Antibody variants against an Actinomycetes peptidase

The starting design is an antibody Fv that sits across a patch of helices and loops on its target, a peptidase from an Actinomycetes bacterium. Nothing here comes from a binding experiment: structures and outcomes alike are computed.

Target: MVLHISAQFVAEIWDEAEAAHPDEACGVIAGAIGTDSPTRHIPMVNAAHSPTFYEFESGDLLRLYREFDDRDEEPVVIYHSHTSTEAHPSRTDIAYASEPGAHYVLVSTREEIASRSEFRSFRIIDGVVTEEEVVIT

Starting design: VH: EVQLVESGGGLVQPGGSLRLSCAASGFTFDVLMMNWVRQAPGKGLEWVSWILGDGELKYYADSVKGRFTISRDNAKNSLSLQMNSLRDEDTAVYYCARVKMFILPLYIDVWGQGTTVTVSS VL: DIQMTQSPSSVSASVGDRVTITCRASQGISRIVAWYQQKPGKAPKFLIYAASRLASGVPSRFSGSGSGTDFTLTISSLQPEDFATYYCLQALEDPRTFGGGTKVEIK

Co-folded model of the target and the binder:
């Protein structure tokens, strides 16, 4: 249970989380089907300032899925940021999660010093959360 | 075990009112969007209404807007549908439904067994 | 609103047959489609999401395909427990809409 992720993607996730603060940022990192390798970062807009992904615009969802089809990709990382709580899946995050093969990544911008210290990855399988190692490549 | 149990269906005259309830167990009810879906006799399924976990946002199909009110009591793990000004076309089996997020889109993954509403003079 | 049109409305088949059911969306919805199975007097059961991904516990004889506007549910070798009505659902936008259903009956 290890996430291998580039330093560039880690920096991009932090840049988005900090820019969105105090709102939550979210997105996906795609990879080739079956590779478990994050290769393409796709920021998503949470249009309703909701603690979940379920309020995305239909046009954004269509664009995302068209790109998956065109590139033979799948989501490898599903990420979002917390702004006042730790970088751990909330009760809401756990309740909605249904991708056991995905890496659920959380960051938290709650630290005013901007330490970028809370970047964590999890598997969520049938409501059971397991933290995994992050190896930056 | 996840369970959704609807109740409150029955026979009612046009113009009448009825309140449906759904008892939920086995999952984190208070954070999930909950839904009502109905099925008229000999017809397909129609998504009637949904409500976010905190109750901040609601949706109603045009066919019921202004007449139906969705609500929830998170302390009791209960979903409700207040149906007013009932019409013959509201005759259906009403299902309580849970959604989960599968690669961003929300899909119904668990349905209740349904409760039957018959609107007839 | 996005309309979902299923065909055929019914099919008669024998145990062991390959059954194909189609669903057409009135506009492009990519792969944002689910399939549900409903037996008489029972609630629908979740079968497939994202056009082709099996829900948990669904037997491998079920498969789905399609993207854009045309979608297919296939049962590779029909079993006695598969006699039911099948519905597609577009899950892209409100109002989320179901197809009219396809009833699979014993021949």
């Amino acid at each position: 249970m290890v996430l291998h992720i580039s330093a560039q993607f880690v920096a991009e996730i932090w840049d988005e989380a900090e820019a969105a603060h105090p709102d939550e940022a979210c997105g996906v990192i795609a990879g080739a089907i079956g590779t478990d390798s994050p290769t393409r970062h796709i920021p998503m807009v949470n249009a309703a300032h909701s603690p979940t992904f379920y309020e995305f615009e239909s046009g954004d969802l269509l664009r995302l899925y068209r790109e998956f089809d065109d590139r033979d990709e799948e989501p490898v990382v599903i990420y979002h940021s917390h702004t006042s709580t730790e970088a751990h899946p909330s009760r809401t995050d756990i309740a909605y999660a249904s991708e056991p093969g995905a890496h659920y990544v959380l960051v938290s911008t709650r630290e005013e010093i901007a330490s970028r210290s809370e970047f964590r990855s999890f598997r969520i399988i049938d409501g059971v959360v397991t933290e995994e190692e992050v190896v930056i490549t | 075990e996840v369970q959704l149990v609807e109740s409150g269906g029955g026979l009612v005259q046009p113009g009448g009112s009825l309140r449906l309830s759904c008892a939920a167990s086995g999952f984190t009810f208070d954070v999930l969007m909950m839904n009502w879906v109905r099925q008229a006799p000999g017809k397909g399924l129609e998504w009637v209404s949904w409500i976010l976990g905190d109750g901040e946002l609601k949706y109603y199909a045009d066919s019921v807007k202004g007449r139906f009110t969705i609500s929830r009591d998170n302390a009791k793990n209960s979903l409700s549908l207040q149906m007013n000004s009932l019409r013959d076309e509201d005759t259906a089996v009403y299902y309580c439904a849970r959604v989960k997020m599968f690669i961003l889109p929300l899909y119904i993954d668990v349905w209740g067994q349904g409760t039957t509403v018959t609107v007839s003079s | 609103d996005i309309q979902m049109t299923q065909s055929p409305s019914s099919v008669s088949a024998s145990v062991g047959d390959r059954v194909t059911i189609t669903c057409r969306a009135s506009q492009g919805i990519s792969r944002i489609v689910a399939w549900y199975q409903q037996k008489p007097g029972k609630a629908p059961k979740f079968l497939i999401y994202a056009a082709s991904r099996l829900a948990s516990g669904v037997p491998s004889r079920f498969s789905g395909s399609g993207s854009g506007t045309d979608f297919t549910l296939t049962i590779s070798s029909l079993q006695p427990e598969d006699f039911a009505t099948y519905y597609c659902l577009q899950a892209l936008e409100d109002p989320r809409t179901f197809g009219g259903g396809t009833k699979v009956e014993i021949k």

Residues are numbered sequentially along each chain, not by an antibody scheme. The heavy-chain loop CDR-H1 lies along the target helix bearing Arg91, Thr92, Ala95 and Tyr96. CDR-H3 stretches from target Tyr96 to Leu61 and Tyr65 on another helix, which the light chain follows from target Ser58 to Asp69. Each mutant is made from, and compared with, the working design, meaning the best so far.

1. What happens when light-chain p.Ser30Ile puts a branched hydrophobic side chain into CDR-L1? Prediction: the mutant is a far poorer predicted binder. The serine only grazes target Leu62, Tyr65, Arg66 and Asp69. With isoleucine the antibody cannot be placed reliably, so there are no new contacts to interpret; this partly charged edge may suit a small polar residue. Serine stays.

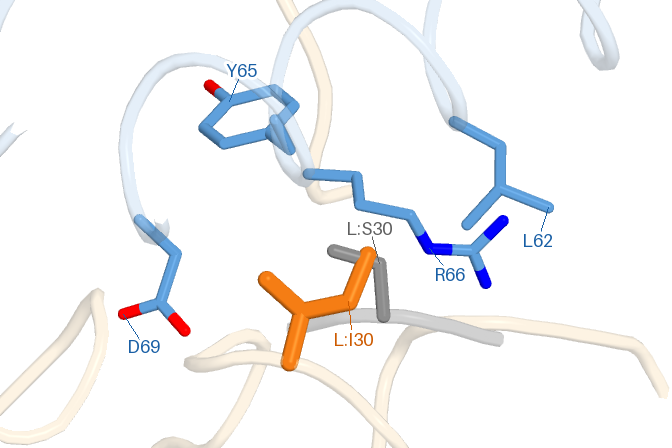
Light-chain p.Ser30Ile beside target Leu62, Tyr65, Arg66 and Asp69, with the old side chain gray, the new one orange and target residues blue. The close-ups each come from a single predicted structure, whose polar contacts are dashed; the text counts only contacts that most of the models share.

2. And next door, what does light-chain p.Arg31Trp do? Prediction: it gives a poorer predicted binder. Arginine rests against target Tyr65 and forms a salt bridge with Asp69. Tryptophan touches both and reaches target Phe68, but cannot pair charges, and the hydrogen bond from light-chain Ser67 to target Asp69 also disappears. Extra aromatic contact apparently does not repay these polar losses, and arginine is retained.

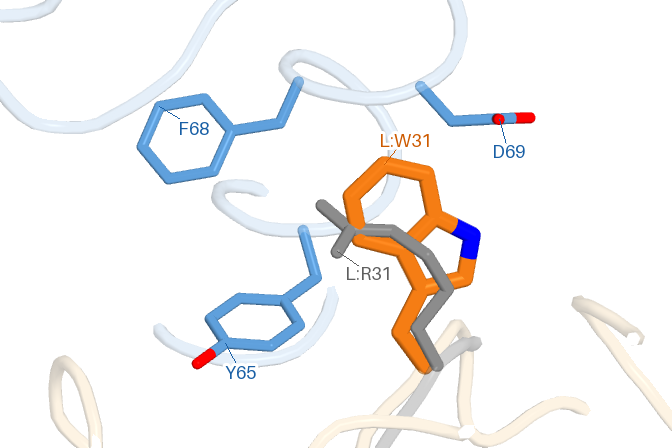
Light-chain p.Arg31Trp with target Tyr65, Phe68 and Asp69.

3. How does heavy-chain p.Val31Thr, which trades a methyl for a hydroxyl in CDR-H1, fare? Prediction: a much poorer predicted binder results. Valine nestles against target Arg91 and Thr92, whereas the threonine mutant has no dependable modelled position. Because the side chains are nearly the same shape, valine's nonpolar surface may be what matters. The working design is unchanged.

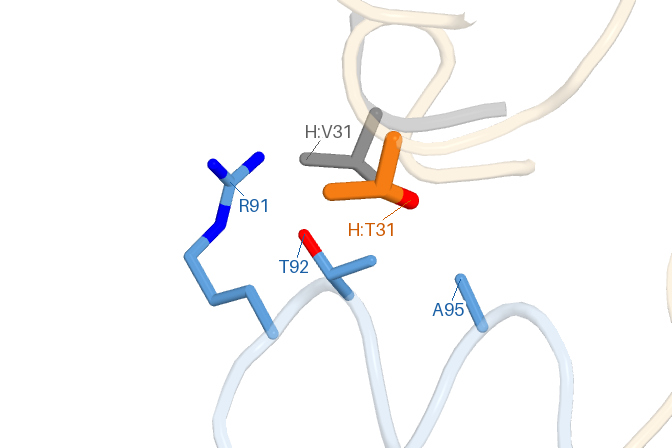
Heavy-chain p.Val31Thr, laid onto the earlier design's pose, with target Arg91, Thr92 and Ala95.

4. What follows from heavy-chain p.Pro105Val in CDR-H3? Prediction: this is a better predicted binder. Proline contacts target Tyr65; valine covers both Tyr65 and Leu61. Nearby, heavy-chain Leu104 shifts from target Leu61 to Leu64, while some packing against target Glu99 and Asp69 is lost. Valine plausibly fits this hydrophobic helix face more fully, and removing the proline ring may let the loop adjust. The mutant becomes the working design.

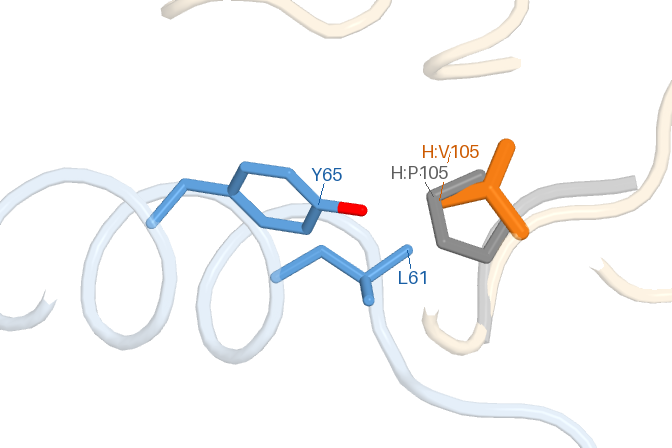
Heavy-chain p.Pro105Val with target Leu61 and Tyr65.

5. What does an aromatic ring do in the same loop, through heavy-chain p.Met101Phe? Prediction: the mutant is a comparable predicted binder. Both residues lie against target Tyr96 and hydrogen-bond to it, backbone to backbone. Phenylalanine adds contact with target Phe53 but gives up a backbone hydrogen bond to target Ser98. Gain and loss may cancel, and methionine remains.

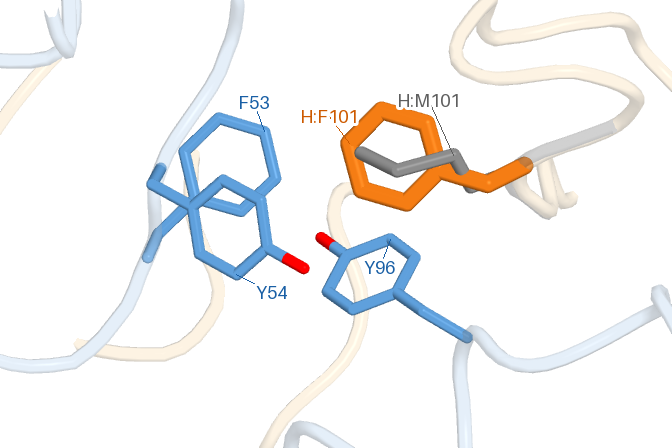
Heavy-chain p.Met101Phe with target Phe53, Tyr54 and Tyr96.

6. What if heavy-chain p.Leu32Glu and p.Leu52Arg bring charges into CDR-H1 and CDR-H2? Prediction: together they make a better predicted binder. Glutamate keeps the old leucine's contact with target Ala95 but not Tyr96, and arginine leans on target Phe53 as its predecessor does. Heavy-chain Met101 loses its backbone bond to target Tyr96, and heavy-chain Leu104 leaves target Val28 and Leu64. These contacts do not explain the gain, and neither substitution can be credited alone. Both are carried forward.

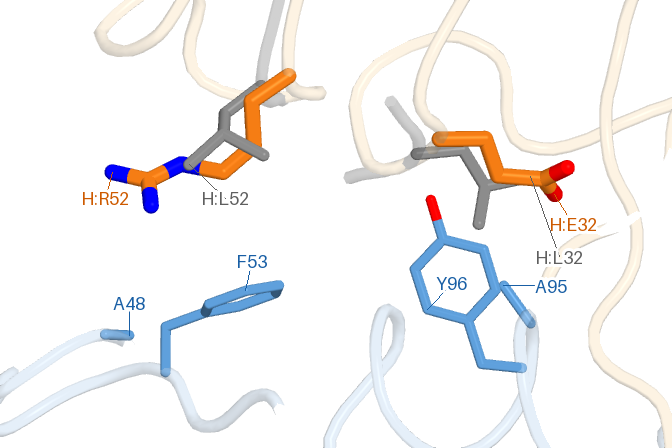
Heavy-chain p.Leu32Glu and p.Leu52Arg with target Ala48, Phe53, Ala95 and Tyr96.

7. Where do heavy-chain p.Asp30Asn and p.Arg52Lys, in those same loops, lead? Prediction: to a far poorer predicted binder. Aspartate forms a salt bridge with target Arg91, which neutral asparagine merely brushes. Lysine exchanges arginine's contact with target Phe53 for a salt bridge to Glu55, and heavy-chain Glu32 parts from target Ala95. A loosened CDR-H1 is a plausible cause, though either substitution could be responsible. Neither is kept.

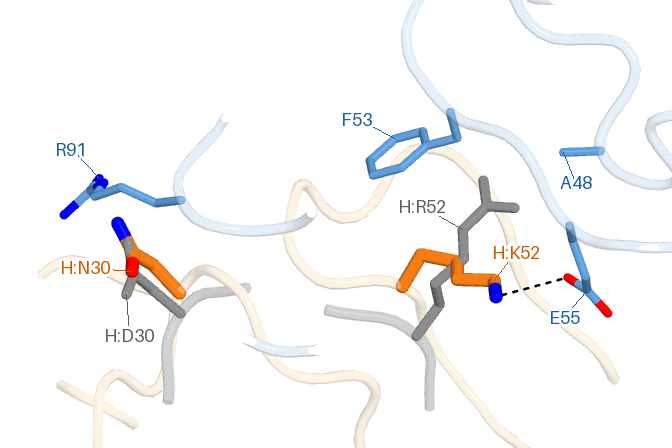
Heavy-chain p.Arg52Lys and p.Asp30Asn with target Ala48, Phe53, Glu55 and Arg91.

8. How do heavy-chain p.Leu106Lys in CDR-H3 and light-chain p.Gly28Tyr in CDR-L1 work out? Prediction: the mutant is about as good a predicted binder as the working design. Leucine's contact with target Tyr96 gives way to a lysine that bonds to the backbone of target Tyr54 and pairs with Glu55. Tyrosine settles onto target Leu62 and Arg66, which glycine hardly reaches. The cost of stripping water from lysine might offset these additions. Neither substitution is adopted.

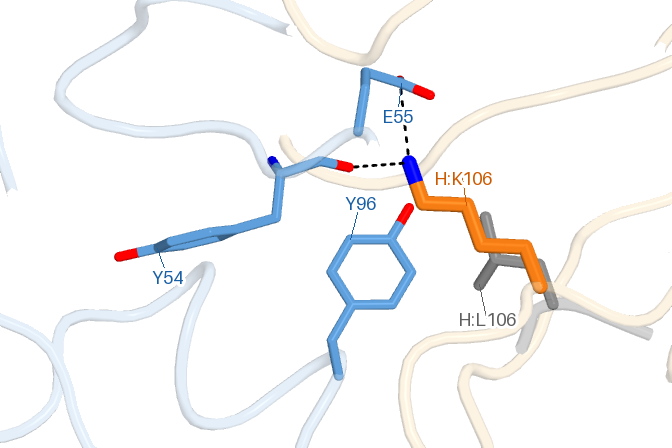
Heavy-chain p.Leu106Lys with target Tyr54, Glu55 and Tyr96.

9. What comes of pairing heavy-chain p.Met101His with light-chain p.Arg31Lys? Prediction: the pair yields a much poorer predicted binder. Histidine preserves methionine's contacts with target Tyr96 and Ser98. Lysine keeps the salt bridge to target Asp69 but, lacking arginine's flat guanidinium group, no longer lies against Tyr65. Elsewhere the heavy chain gains packing at target Glu99 and sheds some at Ala95, Tyr96 and Ser98. The cause may be shared, and the working design stands.

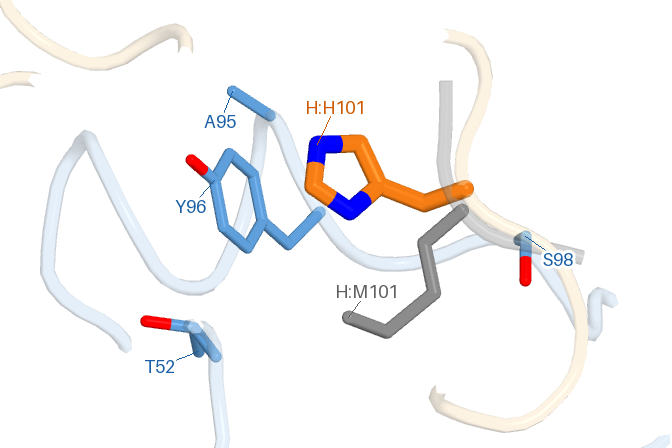
Heavy-chain p.Met101His with target Thr52, Ala95, Tyr96 and Ser98.

10. What about light-chain p.Arg31Leu together with light-chain p.Leu92Met in CDR-L3? Prediction: this mutant is a far poorer predicted binder. The new leucine still touches target Tyr65 but has no charge for Asp69. Methionine holds on to target Leu62 and loses the old leucine's contact with Ser58. The missing salt bridge echoes mutant 2, although its effect is not separated here. Both substitutions are dropped.

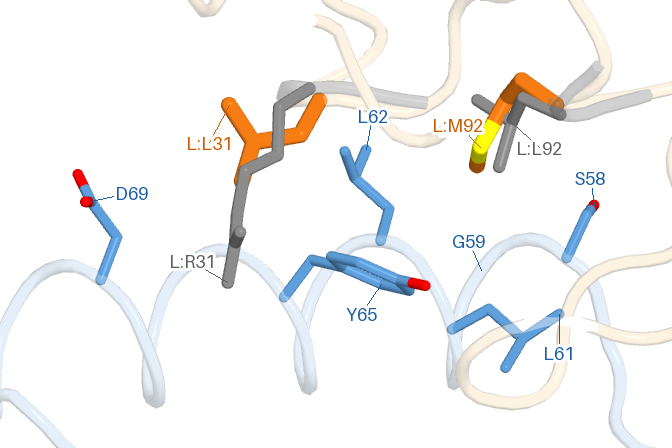
Light-chain p.Leu92Met and p.Arg31Leu with target Ser58, Leu61, Leu62, Tyr65 and Asp69.

11. Suppose light-chain p.Arg31Lys comes with heavy-chain p.Met101Arg: what then? Prediction: the result is a poorer predicted binder. Lysine again pairs with target Asp69 and misses Tyr65. The new arginine retains contacts with target Tyr96 and Ser98, and also touches Tyr54 and bonds to its backbone. That reach may be why the setback is smaller than with histidine in mutant 9. Neither substitution goes forward.

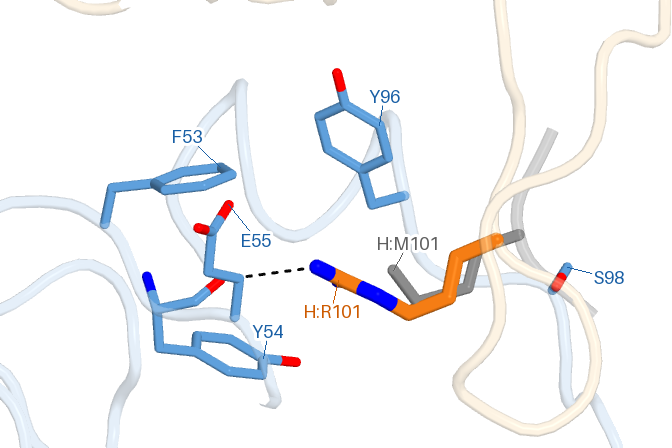
Heavy-chain p.Met101Arg with target Phe53, Tyr54, Glu55, Tyr96 and Ser98.

12. How does the interface respond to heavy-chain p.Met101Phe with light-chain p.Leu92Tyr? Prediction: the antibody becomes a much poorer predicted binder. Phenylalanine maintains the contacts with target Tyr96 and Ser98, and tyrosine those with target Ser58 and Leu62, so local contacts explain little. Farther off, heavy-chain Arg52 loses target Phe53. Since phenylalanine makes little difference in mutant 5, suspicion falls on the bulky tyrosine, though the background has changed. The pair is set aside.

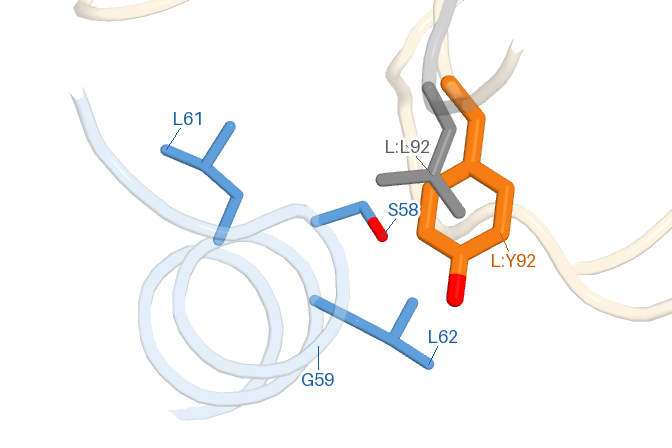
Light-chain p.Leu92Tyr with target Ser58, Gly59, Leu61 and Leu62.

13. What is the effect of heavy-chain p.Lys58Thr in CDR-H2? Prediction: it leaves an essentially equivalent predicted binder. Neither side chain makes lasting contact with the target, which probably explains why length and charge matter so little here. The working design keeps lysine.

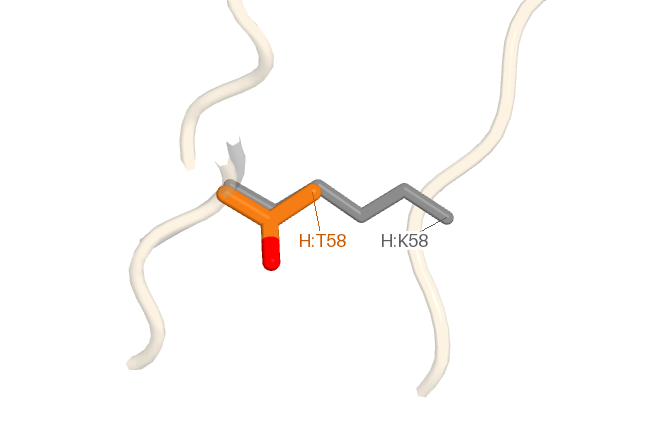
Heavy-chain p.Lys58Thr, with no target residue close enough to be drawn.

14. What do heavy-chain p.Glu32Leu and, in CDR-L2, light-chain p.Ala55Leu do together? Prediction: a better predicted binder emerges. Glutamate touches only target Ala95, while the restored leucine also covers Tyr96. Heavy-chain Lys100 now meets that tyrosine too, and heavy-chain Val31 gains a backbone hydrogen bond to it while leaving target Arg91. Light-chain position 55 has no persistent target contact with either side chain. A snugger setting for target Tyr96 is the likely explanation, but an indirect light-chain contribution cannot be excluded. Both substitutions enter the working design.

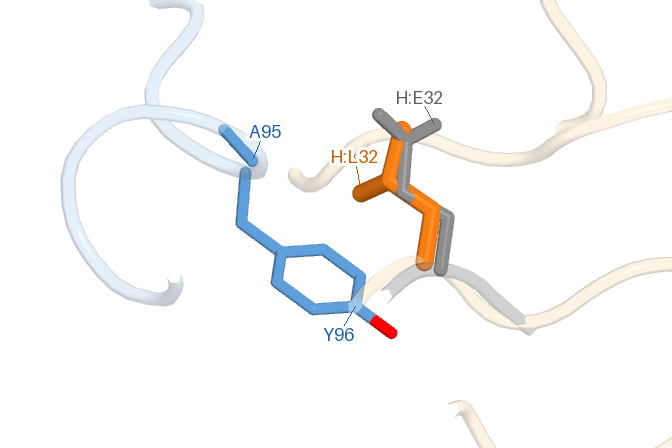
Heavy-chain p.Glu32Leu with target Ala95 and Tyr96.

15. How does heavy-chain p.Asp30Asn fare alongside heavy-chain p.Val105Phe? Prediction: the combination is a far poorer predicted binder. Asparagine forfeits the salt bridge to target Arg91. Phenylalanine meets target Leu61 and Tyr65 as valine does, but its neighbours rearrange: heavy-chain Met101 leaves target Tyr54 and Phe56, and heavy-chain Leu104 trades target Met44 for Leu61 and Ile78. Lost charge, crowding or both may be at work. Neither change is retained.

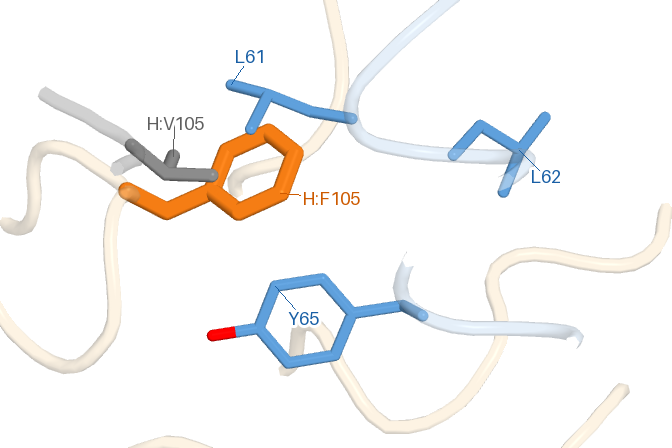
Heavy-chain p.Val105Phe with target Leu61, Leu62 and Tyr65.

16. What happens with heavy-chain p.Val31Tyr and light-chain p.Glu93Leu, the latter in CDR-L3? Prediction: they produce a much poorer predicted binder. Tyrosine keeps target Thr92 and reaches Phe53, but loses valine's backbone hydrogen bond to target Tyr96. Leucine cannot replace glutamate's hydrogen bond to target Ser58. Light-chain Arg53 and Ser67 also lose their links to target Glu74 and Asp69, respectively. These polar losses seem to outweigh the added packing, and the working design is unaltered.

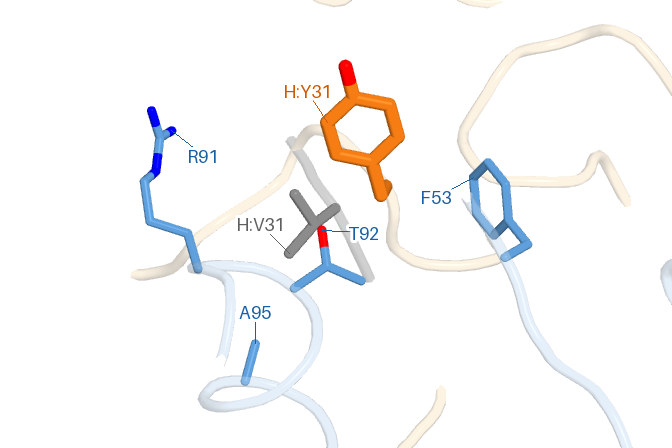
Heavy-chain p.Val31Tyr with target Phe53, Arg91, Thr92 and Ala95.

The best design overall is mutant 14, a far better predicted binder than the start, with a confidently modelled interface. It differs from the start by heavy-chain p.Leu52Arg and p.Pro105Val and light-chain p.Ala55Leu.

Final design: VH: EVQLVESGGGLVQPGGSLRLSCAASGFTFDVLMMNWVRQAPGKGLEWVSWIRGDGELKYYADSVKGRFTISRDNAKNSLSLQMNSLRDEDTAVYYCARVKMFILVLYIDVWGQGTTVTVSS VL: DIQMTQSPSSVSASVGDRVTITCRASQGISRIVAWYQQKPGKAPKFLIYAASRLLSGVPSRFSGSGSGTDFTLTISSLQPEDFATYYCLQALEDPRTFGGGTKVEIK

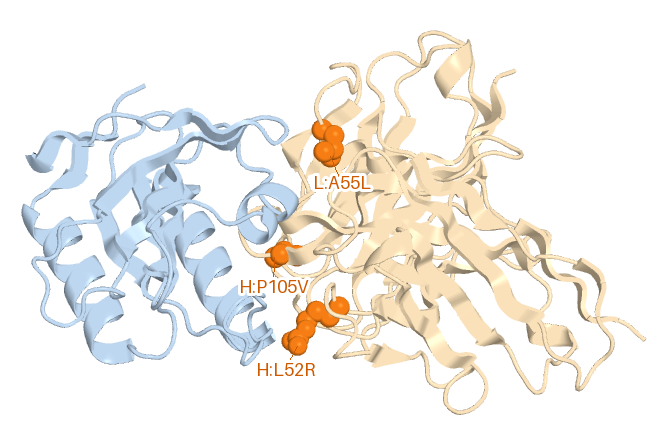
The whole final complex, with the target pale blue, the binder pale orange and side chains that differ from the start as orange spheres.

What, then, does this target want? The predictions favor a hydrophobic centre of moderately sized side chains: heavy-chain Val31, Leu32 and Met101 around target Thr92, Ala95 and Tyr96, and heavy-chain Ile103 and Val105 with light-chain Ile32 and Leu92 along the target helix bearing Leu61 and Tyr65. Of the retained substitutions, only valine at heavy-chain 105 shows a benefit on its own; heavy-chain Arg52, against target Phe53, and light-chain Leu55 each arrive with a partner.

Around that centre, the predictions favor matched polar groups: heavy-chain Asp30 for target Arg91, light-chain Glu93 for target Ser58, and light-chain Arg31, which serves both target Asp69 and Tyr65. They argue against isoleucine at light-chain 30, threonine at heavy-chain 31 and tryptophan at light-chain 31. Less directly, paired substitutions caution against neutralizing heavy-chain Asp30 or placing large rings at heavy-chain 31, heavy-chain 105 or light-chain 92.